The target is a DUF3077 domain-containing protein from Pseudomonas.

Target sequence: MKQIVVPLSPAAMHRLDLDQCLPGDLEQCSLSAEHYQQLWDSGLIERLNRQLGCLIDEHEDASIQGAEALATAQALIEQTPLAPALKTSLLQLTTLARAKASGLFFYF

Starting antibody Fv, with VH and VL each numbered sequentially: VH: QVQLVQSGAEVKKPGASVKVSCKASGYTFDFVFSNWVRQAPRQGLEWMGMIAIVNGNTRYAQKFKDRVTMTRDTSTSTVYMELSSLRSEDTAVYYCARNPNDVLYPSALYYWGQGTLVTVSS VL: DIVMTQTPLSLSVTPGQPASISCRSSESLADPYGINFLYWYLHKPGQPPQLLIYLASKRASGVPDRFSGSGSGTDFTLKISRVEAEDVGVYYCMQDKGLRYTFGGGTKVEIK

A model of the two together, with the target as the first chain:
């Protein structure tokens, strides 16, 4: 299952890096095959990569961290035509990542 | 003024590895890609891969995937490209190139290093 | 990989005359918003490559207005309205769609 996650504390982020997460460590958005394809077809992933200098792809884990980067990600998600449920989930995760000084972590 | 300065020319034997460096100056953004492009004698430009400065993630052209490794050292603003198992056809000038991120489009290869000649002689 | 095909392979141009270089891609370079991820570079002898045109039609900073790019989808053209001696070199198109780059084979431009 393809997922985007937000670790909810520095300890949770460290455990995520070690693949040792505990219950309650993460907030996550599991992507249906249709929603996953829409992220690519809408151009959102490509715009995130181009504007934030990241390489979100299907083979390696990637993340968006930092206040400026997360603000940019939020703006790009807001600008992108997406299914309403998907857009709402992404904006909720991004808002949470910003509030926690955390990040969006991509497991594609 | 952004400058990319590459390490000097190298002569290698087949089977060896080479590691070329590219140091950036006058540039402070982390949201950029560093790319490597080579040109063999009497041939065109060939993209080898890129590294995302912010997180170190890499993407390699399929042709080089098994032999190339790109790394970066953010404390010295330097990126490295290592090519292993060298062959005579790897003789080429190797360029690093970076996008400006803040100009018009973040992925254009706008800044280029001076090039590094790597000669692989049997 | 997206294959980029340039024609002609070489041009010999009288100074002051126009030149036109064609680039064709194996698939569309447009994104959902109609942006075409196509770039033109000039590689002069003894120098690193220089960006001329980005996003198919936009001139990079400092590039003379005698250079223009056009096209969309799979067919693109670089035009030089009046070739000067300093324009000698090899011209490459490049695409970066999906952040995977490929160059065309190059077009050598010479003054005759």
């Amino acid at each position: 299952m393809k997922q985007i996650v937000v670790p909810l504390s520095p300890a949770a982020m460290h455990r995520l890096d070690l693949d040792q997460c505990l219950p309650g460590d993460l907030e996550q958005c599991s992507l249906s095959a249709e929603h996953y394809q829409q992220l690519w077809d809408s151009g959102l992933i490509e715009r995130l990569n181009r504007q934030l200098g990241c390489l979100i792809d299907e083979h390696e884990d990637a993340s968006i961290q930092g206040a400026e980067a997360l603000a940019t990600a939020q703006a790009l998600i807001e600008q992108t035509p997406l299914a309403p449920a998907l857009k709402t989930s992404l904006l909720q995760l991004t808002t949470l990542a910003r509030a926690k000084a955390s990040g969006l972590f991509f497991y594609f | 003024q952004v400058q990319l300065v590459q390490s000097g020319a190298e002569v290698k034997k087949p089977g060896a590895s080479v590691k070329v460096s590219c140091k950036a100056s006058g540039y402070t953004f982390d949201f950029v890609f560093s790319n490597w492009v080579r040109q063999a004698p009497r041939q065109g430009l060939e993209w080898m891969g890129m590294i995302a400065i912010v997180n170190g993630n890499t993407r390699y052209a399929q042709k080089f995937k098994d032999r190339v490794t790109m790394t970066r050292d953010t404390s010295t603003s330097t990126v490295y490209m290592e090519l292993s198992s060298l062959r005579s056809e790897d003789t080429a000038v190797y360029y690093c190139a970076r996008n400006p991120n803040d100009v018009l489009y973040p992925s254009a290869l706008y800044y280029w290093g001076q090039g590094t000649l790597v000669t692989v002689s049997s | 990989d997206i294959v980029m095909t340039q024609t002609p392979l070489s041009l010999s141009v009288t100074p002051g005359q126009p030149a036109s270089i064609s680039c064709r891609s194996s698939e569309s370079l447009a994104d959902p918003y109609g942006i075409n991820f196509l770039y033109w570079y000039l590689h002069k002898p003894g120098q690193p490559p220089q960006l001329l045109i980005y996003l198919a039609s936009k001139r990079a900073s400092g590039v003379p207005d005698r250079f223009s790019g056009s096209g969309s989808g799979t067919d693109f053209t670089l035009k030089i309205s009046r070739v000067e001696a300093e324009d000698v070199g090899v011209y490459y198109c490049m695409q970066d769609k999906g952040l995977r780059y490929t160059f065309g084979g190059g077009t050598k431009v010479e003054i005759k």

All structures and binding effects described here are computed predictions, and none is an experimental finding.

Is it true that VL Y33R leaves binding unaffected? No, predicted binding drops. In the starting design, our template, this CDR-L1 tyrosine rests against target R47 and P81. Arginine gives up that packing and brings a positive charge close to R47, so repulsion is a likely cost. VH contacts shift too, with hydrogen bonds gained to the backbone of target G53 and some packing lost at target L52, C54 and L55.

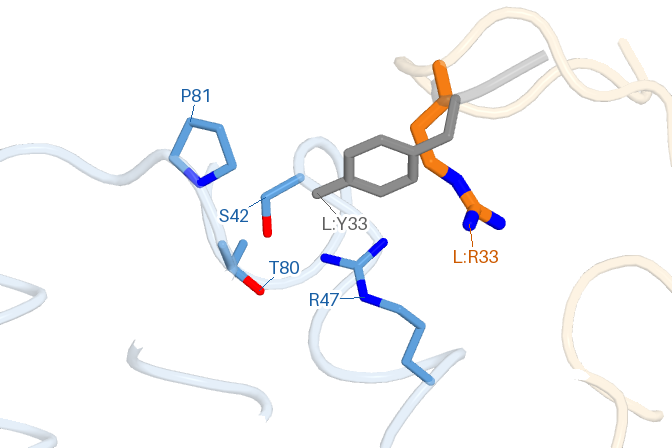
VL Y33R near target R47 and P81, with the old side chain gray, the new one orange and target residues blue. The close-ups each come from a single predicted structure, whose polar contacts are dashed; the text counts only contacts that most of the models share.

What verdict describes the predicted effect of VH F33V/T58I/R59H with VL Y33N? Decline, and a large one. In the template, VH F33 lies across target N49, G53, C54 and L55, while VH R59 meets target L55 and forms a salt bridge with target D57. Removing that charge and two aromatic rings probably strips away too much. However, this candidate cannot be placed reliably on the target, and no single replacement can be blamed.

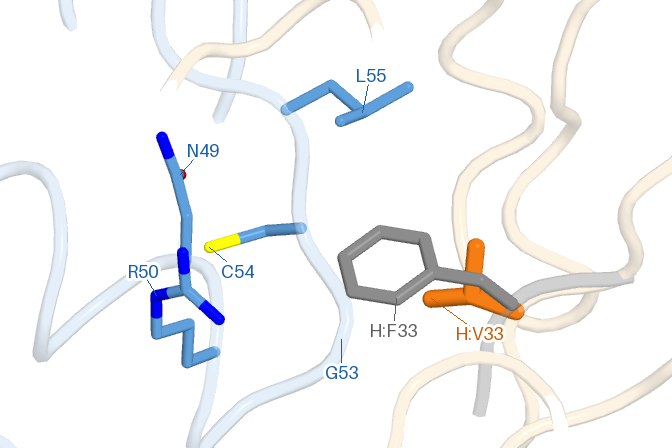
VH F33V laid onto the template's pose, with target N49, G53, C54 and L55.

Does VL L99W improve complementarity at the interface? No, modelled binding worsens sharply. The CDR-L3 leucine nestles against target N49 and R50. With tryptophan there is no trustworthy bound arrangement, perhaps because the rigid double ring needs more room than this spot offers.

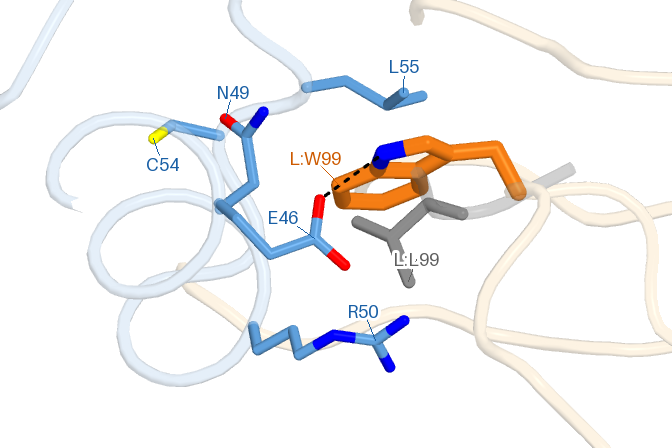
VL L99W beside target E46, N49 and R50.

Is VH Y105W deleterious to binding? No, it is predicted to be about neutral. Neither ring at this CDR-H3 position keeps steady contact with the target. A salt bridge appears elsewhere, between VL D31 and target R47, but brings no clear benefit, and the template keeps its tyrosine.

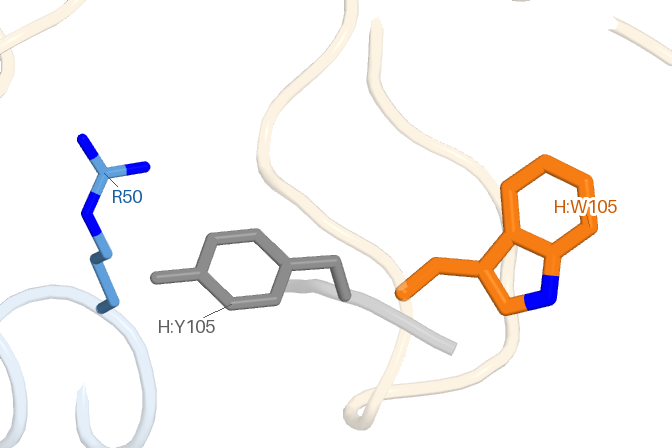
VH Y105W shown with target R50.

If we make VH F31V/F33Y with VL G98I/L99R, do we lose affinity? Yes, predicted affinity falls steeply, and the candidate's placement becomes uncertain. All four original residues touch the target: VH F31 at L52 and E68, VH F33 around G53, the VL G98 backbone at E46, and VL L99 at N49 and R50. An arginine beside target R50 could be repelled, though its effect cannot be separated from the others.

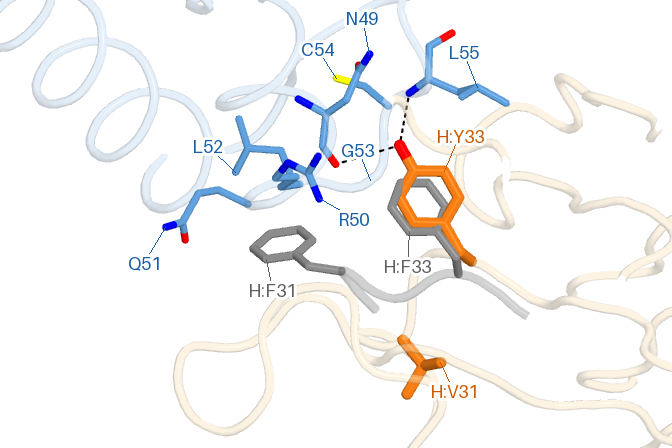
VH F31V/F33Y with the target stretch from N49 to L55.

Is it true that VH M50W makes no difference to binding? No, computed binding drops a long way. The flexible methionine in CDR-H2 is one of several VH side chains gathered around target L55. Tryptophan is also hydrophobic, but its bulk may crowd that leucine out. There is no dependable model of the complex to confirm this.

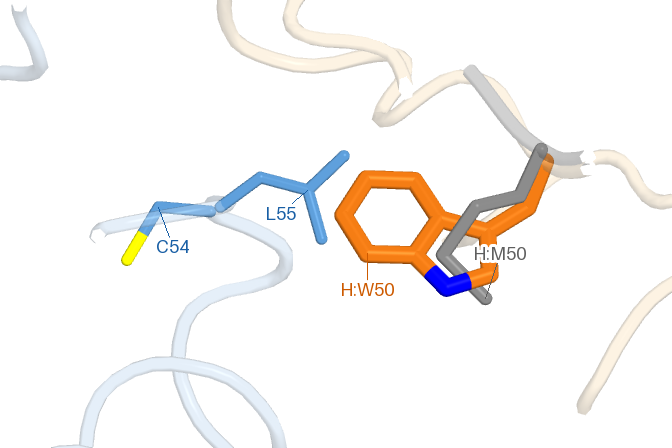
VH M50W laid onto the template's pose, with target C54 and L55.

What is the expected consequence of VL L99T? Decline, severe enough that no convincing pose emerges. Threonine is shorter and more polar than leucine, and probably cannot reproduce its packing against target N49 and R50. Since tryptophan also fares badly, this position seems to need something close to leucine's size and shape.

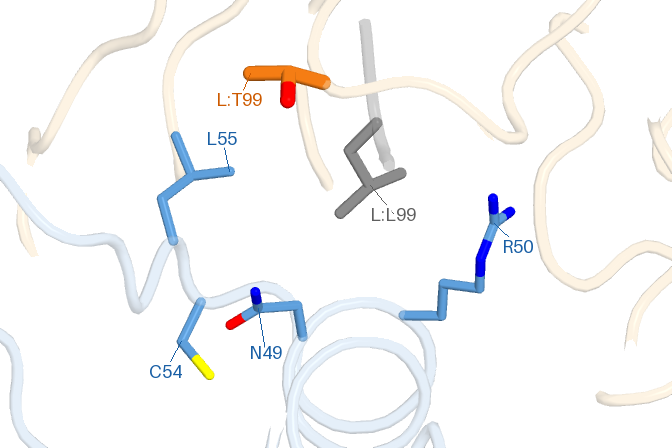
VL L99T laid onto the template's pose, with target N49 and R50.

Does VH N57K improve the fit to the target? Yes, predicted binding improves. The CDR-H2 asparagine already touches target L55 and hydrogen bonds to the backbone of target D61. Lysine keeps both interactions and adds a hydrogen bond to the L55 backbone, packing against target E60 and a salt bridge with target D57. Its long reach and positive tip appear well suited to this acidic loop. This candidate becomes the template.

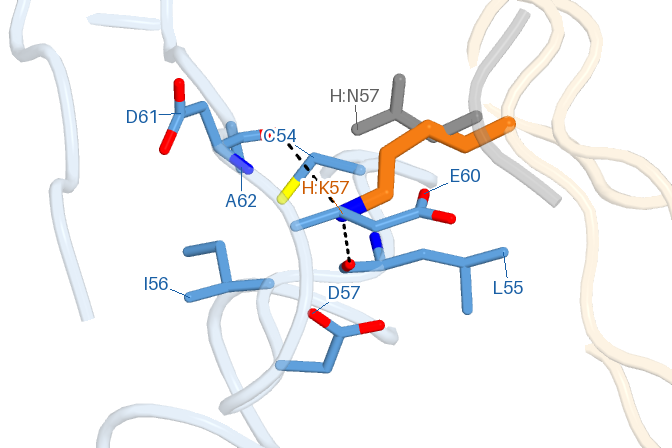
VH N57K with target L55, D57, E60 and D61.

Is VH L104G/P106Y with VL Y39Q/D96Y deleterious? Yes, strongly so in the prediction. VL Y96 retains the backbone hydrogen bond to target R50 but loses the aspartate's salt bridge, a plausible part of the cost. Contacts from VH M50, VL G98 and VL L99 to target L55, E46 and N49, respectively, also disappear. New packing by VH Y106 on target R50 and VH V103 on target Q51 does not compensate.

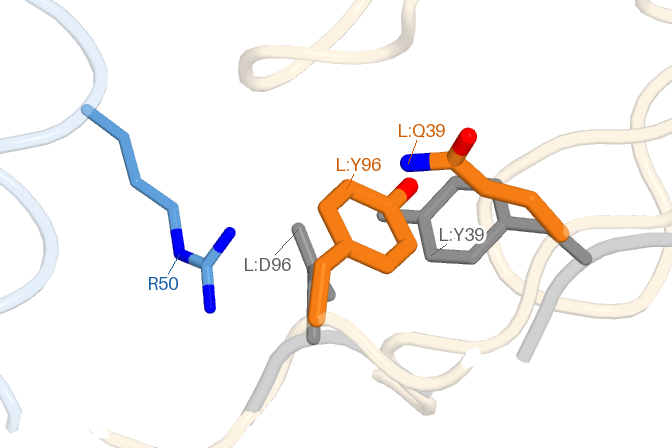
VL Y39Q/D96Y shown with target R50.

If we make VH P106M with VL P32G/F37T/D96E, do we lose affinity? Yes, modelled affinity falls heavily. In the template, VL P32 sits against target S42, while VL F37 and D96 hold target R50 through packing and charge, and VH P106 grazes it. Glutamate preserves the negative charge, so charge alone seems insufficient when the surroundings change too. The new contacts are too uncertain to interpret.

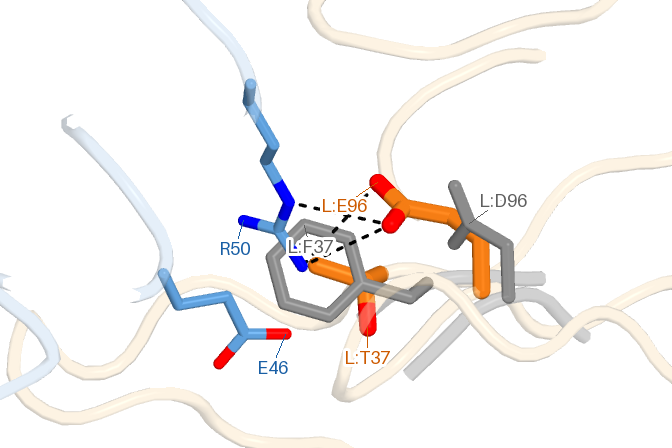
VL F37T/D96E with target E46 and R50.

Is it true that VH D102G with VL L29V/Y33F/K97R leaves binding unaffected? No, predicted binding rises. VL R97 forms a salt bridge with target E46, which the lysine only brushed. VL F33 keeps the tyrosine's packing against target R47 and P81, suggesting that the hydroxyl is dispensable, and neighboring VL P32 gains contact with target G43. VH G102 now lightly touches target R50, Q51 and L52, while VL position 29 makes no lasting contact either way. The salt bridge is an attractive explanation, but it is not tested alone. All four replacements enter the template.

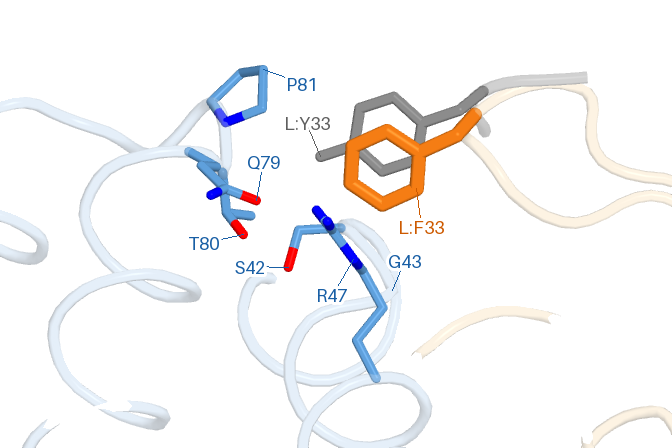
VL Y33F with target G43, R47 and P81.

Which word sums up the predicted effect of VH F31Y? None, or nearly none. The CDR-H1 phenylalanine contacts target L52, E68 and A69, whereas tyrosine keeps only L52. An aromatic ring against that leucine may be what matters most here. The template keeps phenylalanine.

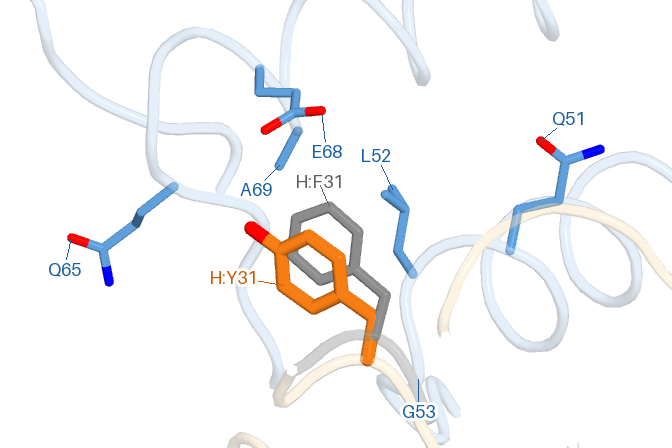
VH F31Y with target L52, E68 and A69.

Does VH F31Y/V54I/L104N with VL G98Q improve complementarity? No, computed binding is essentially unchanged. VH Y31 again keeps only target L52, VH I54 skims target L52 and G53 as valine did, and VH N104 loses a faint touch on target Q51. VL Q98 preserves the backbone hydrogen bond to target E46 and adds both packing and another hydrogen bond there. Gains and losses may cancel, or each may matter little, and none of the replacements is carried forward.

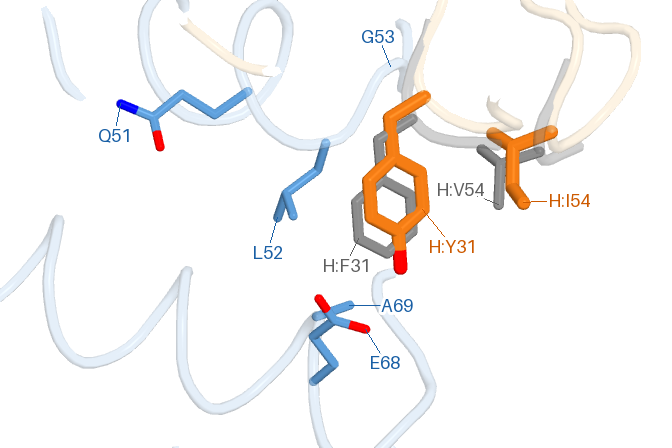
VH F31Y/V54I with target L52, G53, E68 and A69.

Is VH V103N harmful to binding? No, it is expected to be roughly neutral. Valine and asparagine both just graze target Q51, which may be why the change in polarity matters so little. VH K57 loses its packing against target E60 without an evident penalty. The template stays as it is.

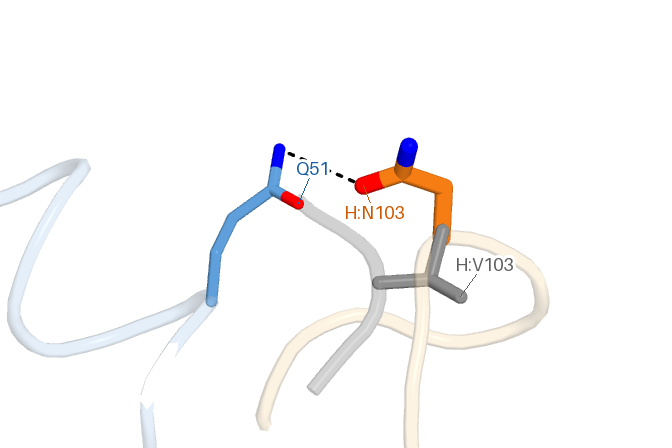
VH V103N beside target Q51.

If we make VH F31N/S107Q with VL D96H/R97K, do we lose affinity? Yes, predicted affinity falls substantially. VH N31 still meets target L52 and bonds to the backbone of target Q51, but loses target E68 and A69. VH Q107 and VL H96 both hydrogen bond with target R50. However, the salt bridges from VL D96 to target R50 and from VL R97 to target E46 are gone. Hydrogen bonds may be poor substitutes for those charge pairs, although the missing ring could also contribute.

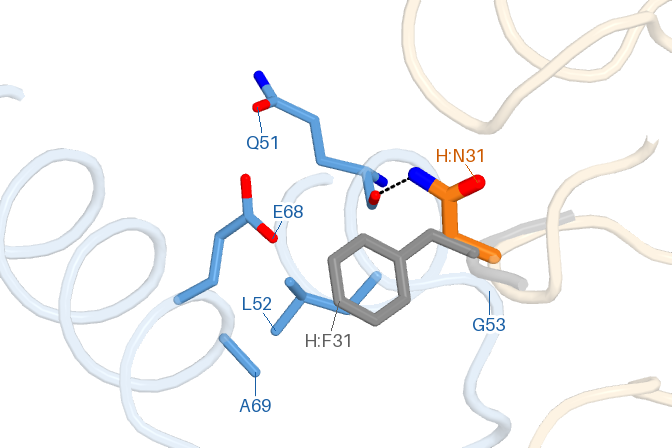
VH F31N with target Q51, L52, E68 and A69.

The best design overall carries VH N57K/D102G and VL L29V/Y33F/K97R. It is predicted to bind far better than the starting design, and its interface is modelled with confidence.

Final sequences: VH: QVQLVQSGAEVKKPGASVKVSCKASGYTFDFVFSNWVRQAPRQGLEWMGMIAIVNGKTRYAQKFKDRVTMTRDTSTSTVYMELSSLRSEDTAVYYCARNPNGVLYPSALYYWGQGTLVTVSS VL: DIVMTQTPLSLSVTPGQPASISCRSSESVADPFGINFLYWYLHKPGQPPQLLIYLASKRASGVPDRFSGSGSGTDFTLKISRVEAEDVGVYYCMQDRGLRYTFGGGTKVEIK

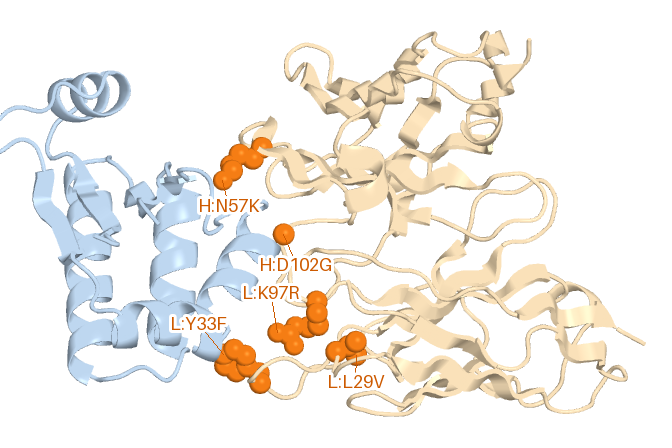
The final complex, with the target pale blue, the binder pale orange and side chains that differ from the start as orange spheres.

The predictions favor a binder that surrounds target L55 and R50 and matches the charges on either side. In VH, that means F33, a flexible M50, a small A52 and R59 packed around target L55, an aromatic ring at position 31 against target L52, and a long, positive K57 reaching target D57. Of the retained replacements, only that lysine shows a predicted benefit in isolation.

Around target R50, the models favor an acidic VL D96, an aromatic VL F37, a medium-sized hydrophobic VL L99 and a hydrogen bond from VH S107. Target E46 is met by a positive VL R97 and the backbone of VL position 98. VL P32 covers target S42 and G43, and an uncharged ring at VL position 33 suits target R47 and P81.

The predictions argue against a positive charge beside target R47, tryptophan at VH position 50, and either a bulky or a small polar residue at VL position 99. Every candidate that replaces VH F33 or VL D96 also fares far worse, though always with other changes alongside. VH positions 103 and 105, at the edge of the interface, tolerate the replacements tried but offer no clear predicted gain.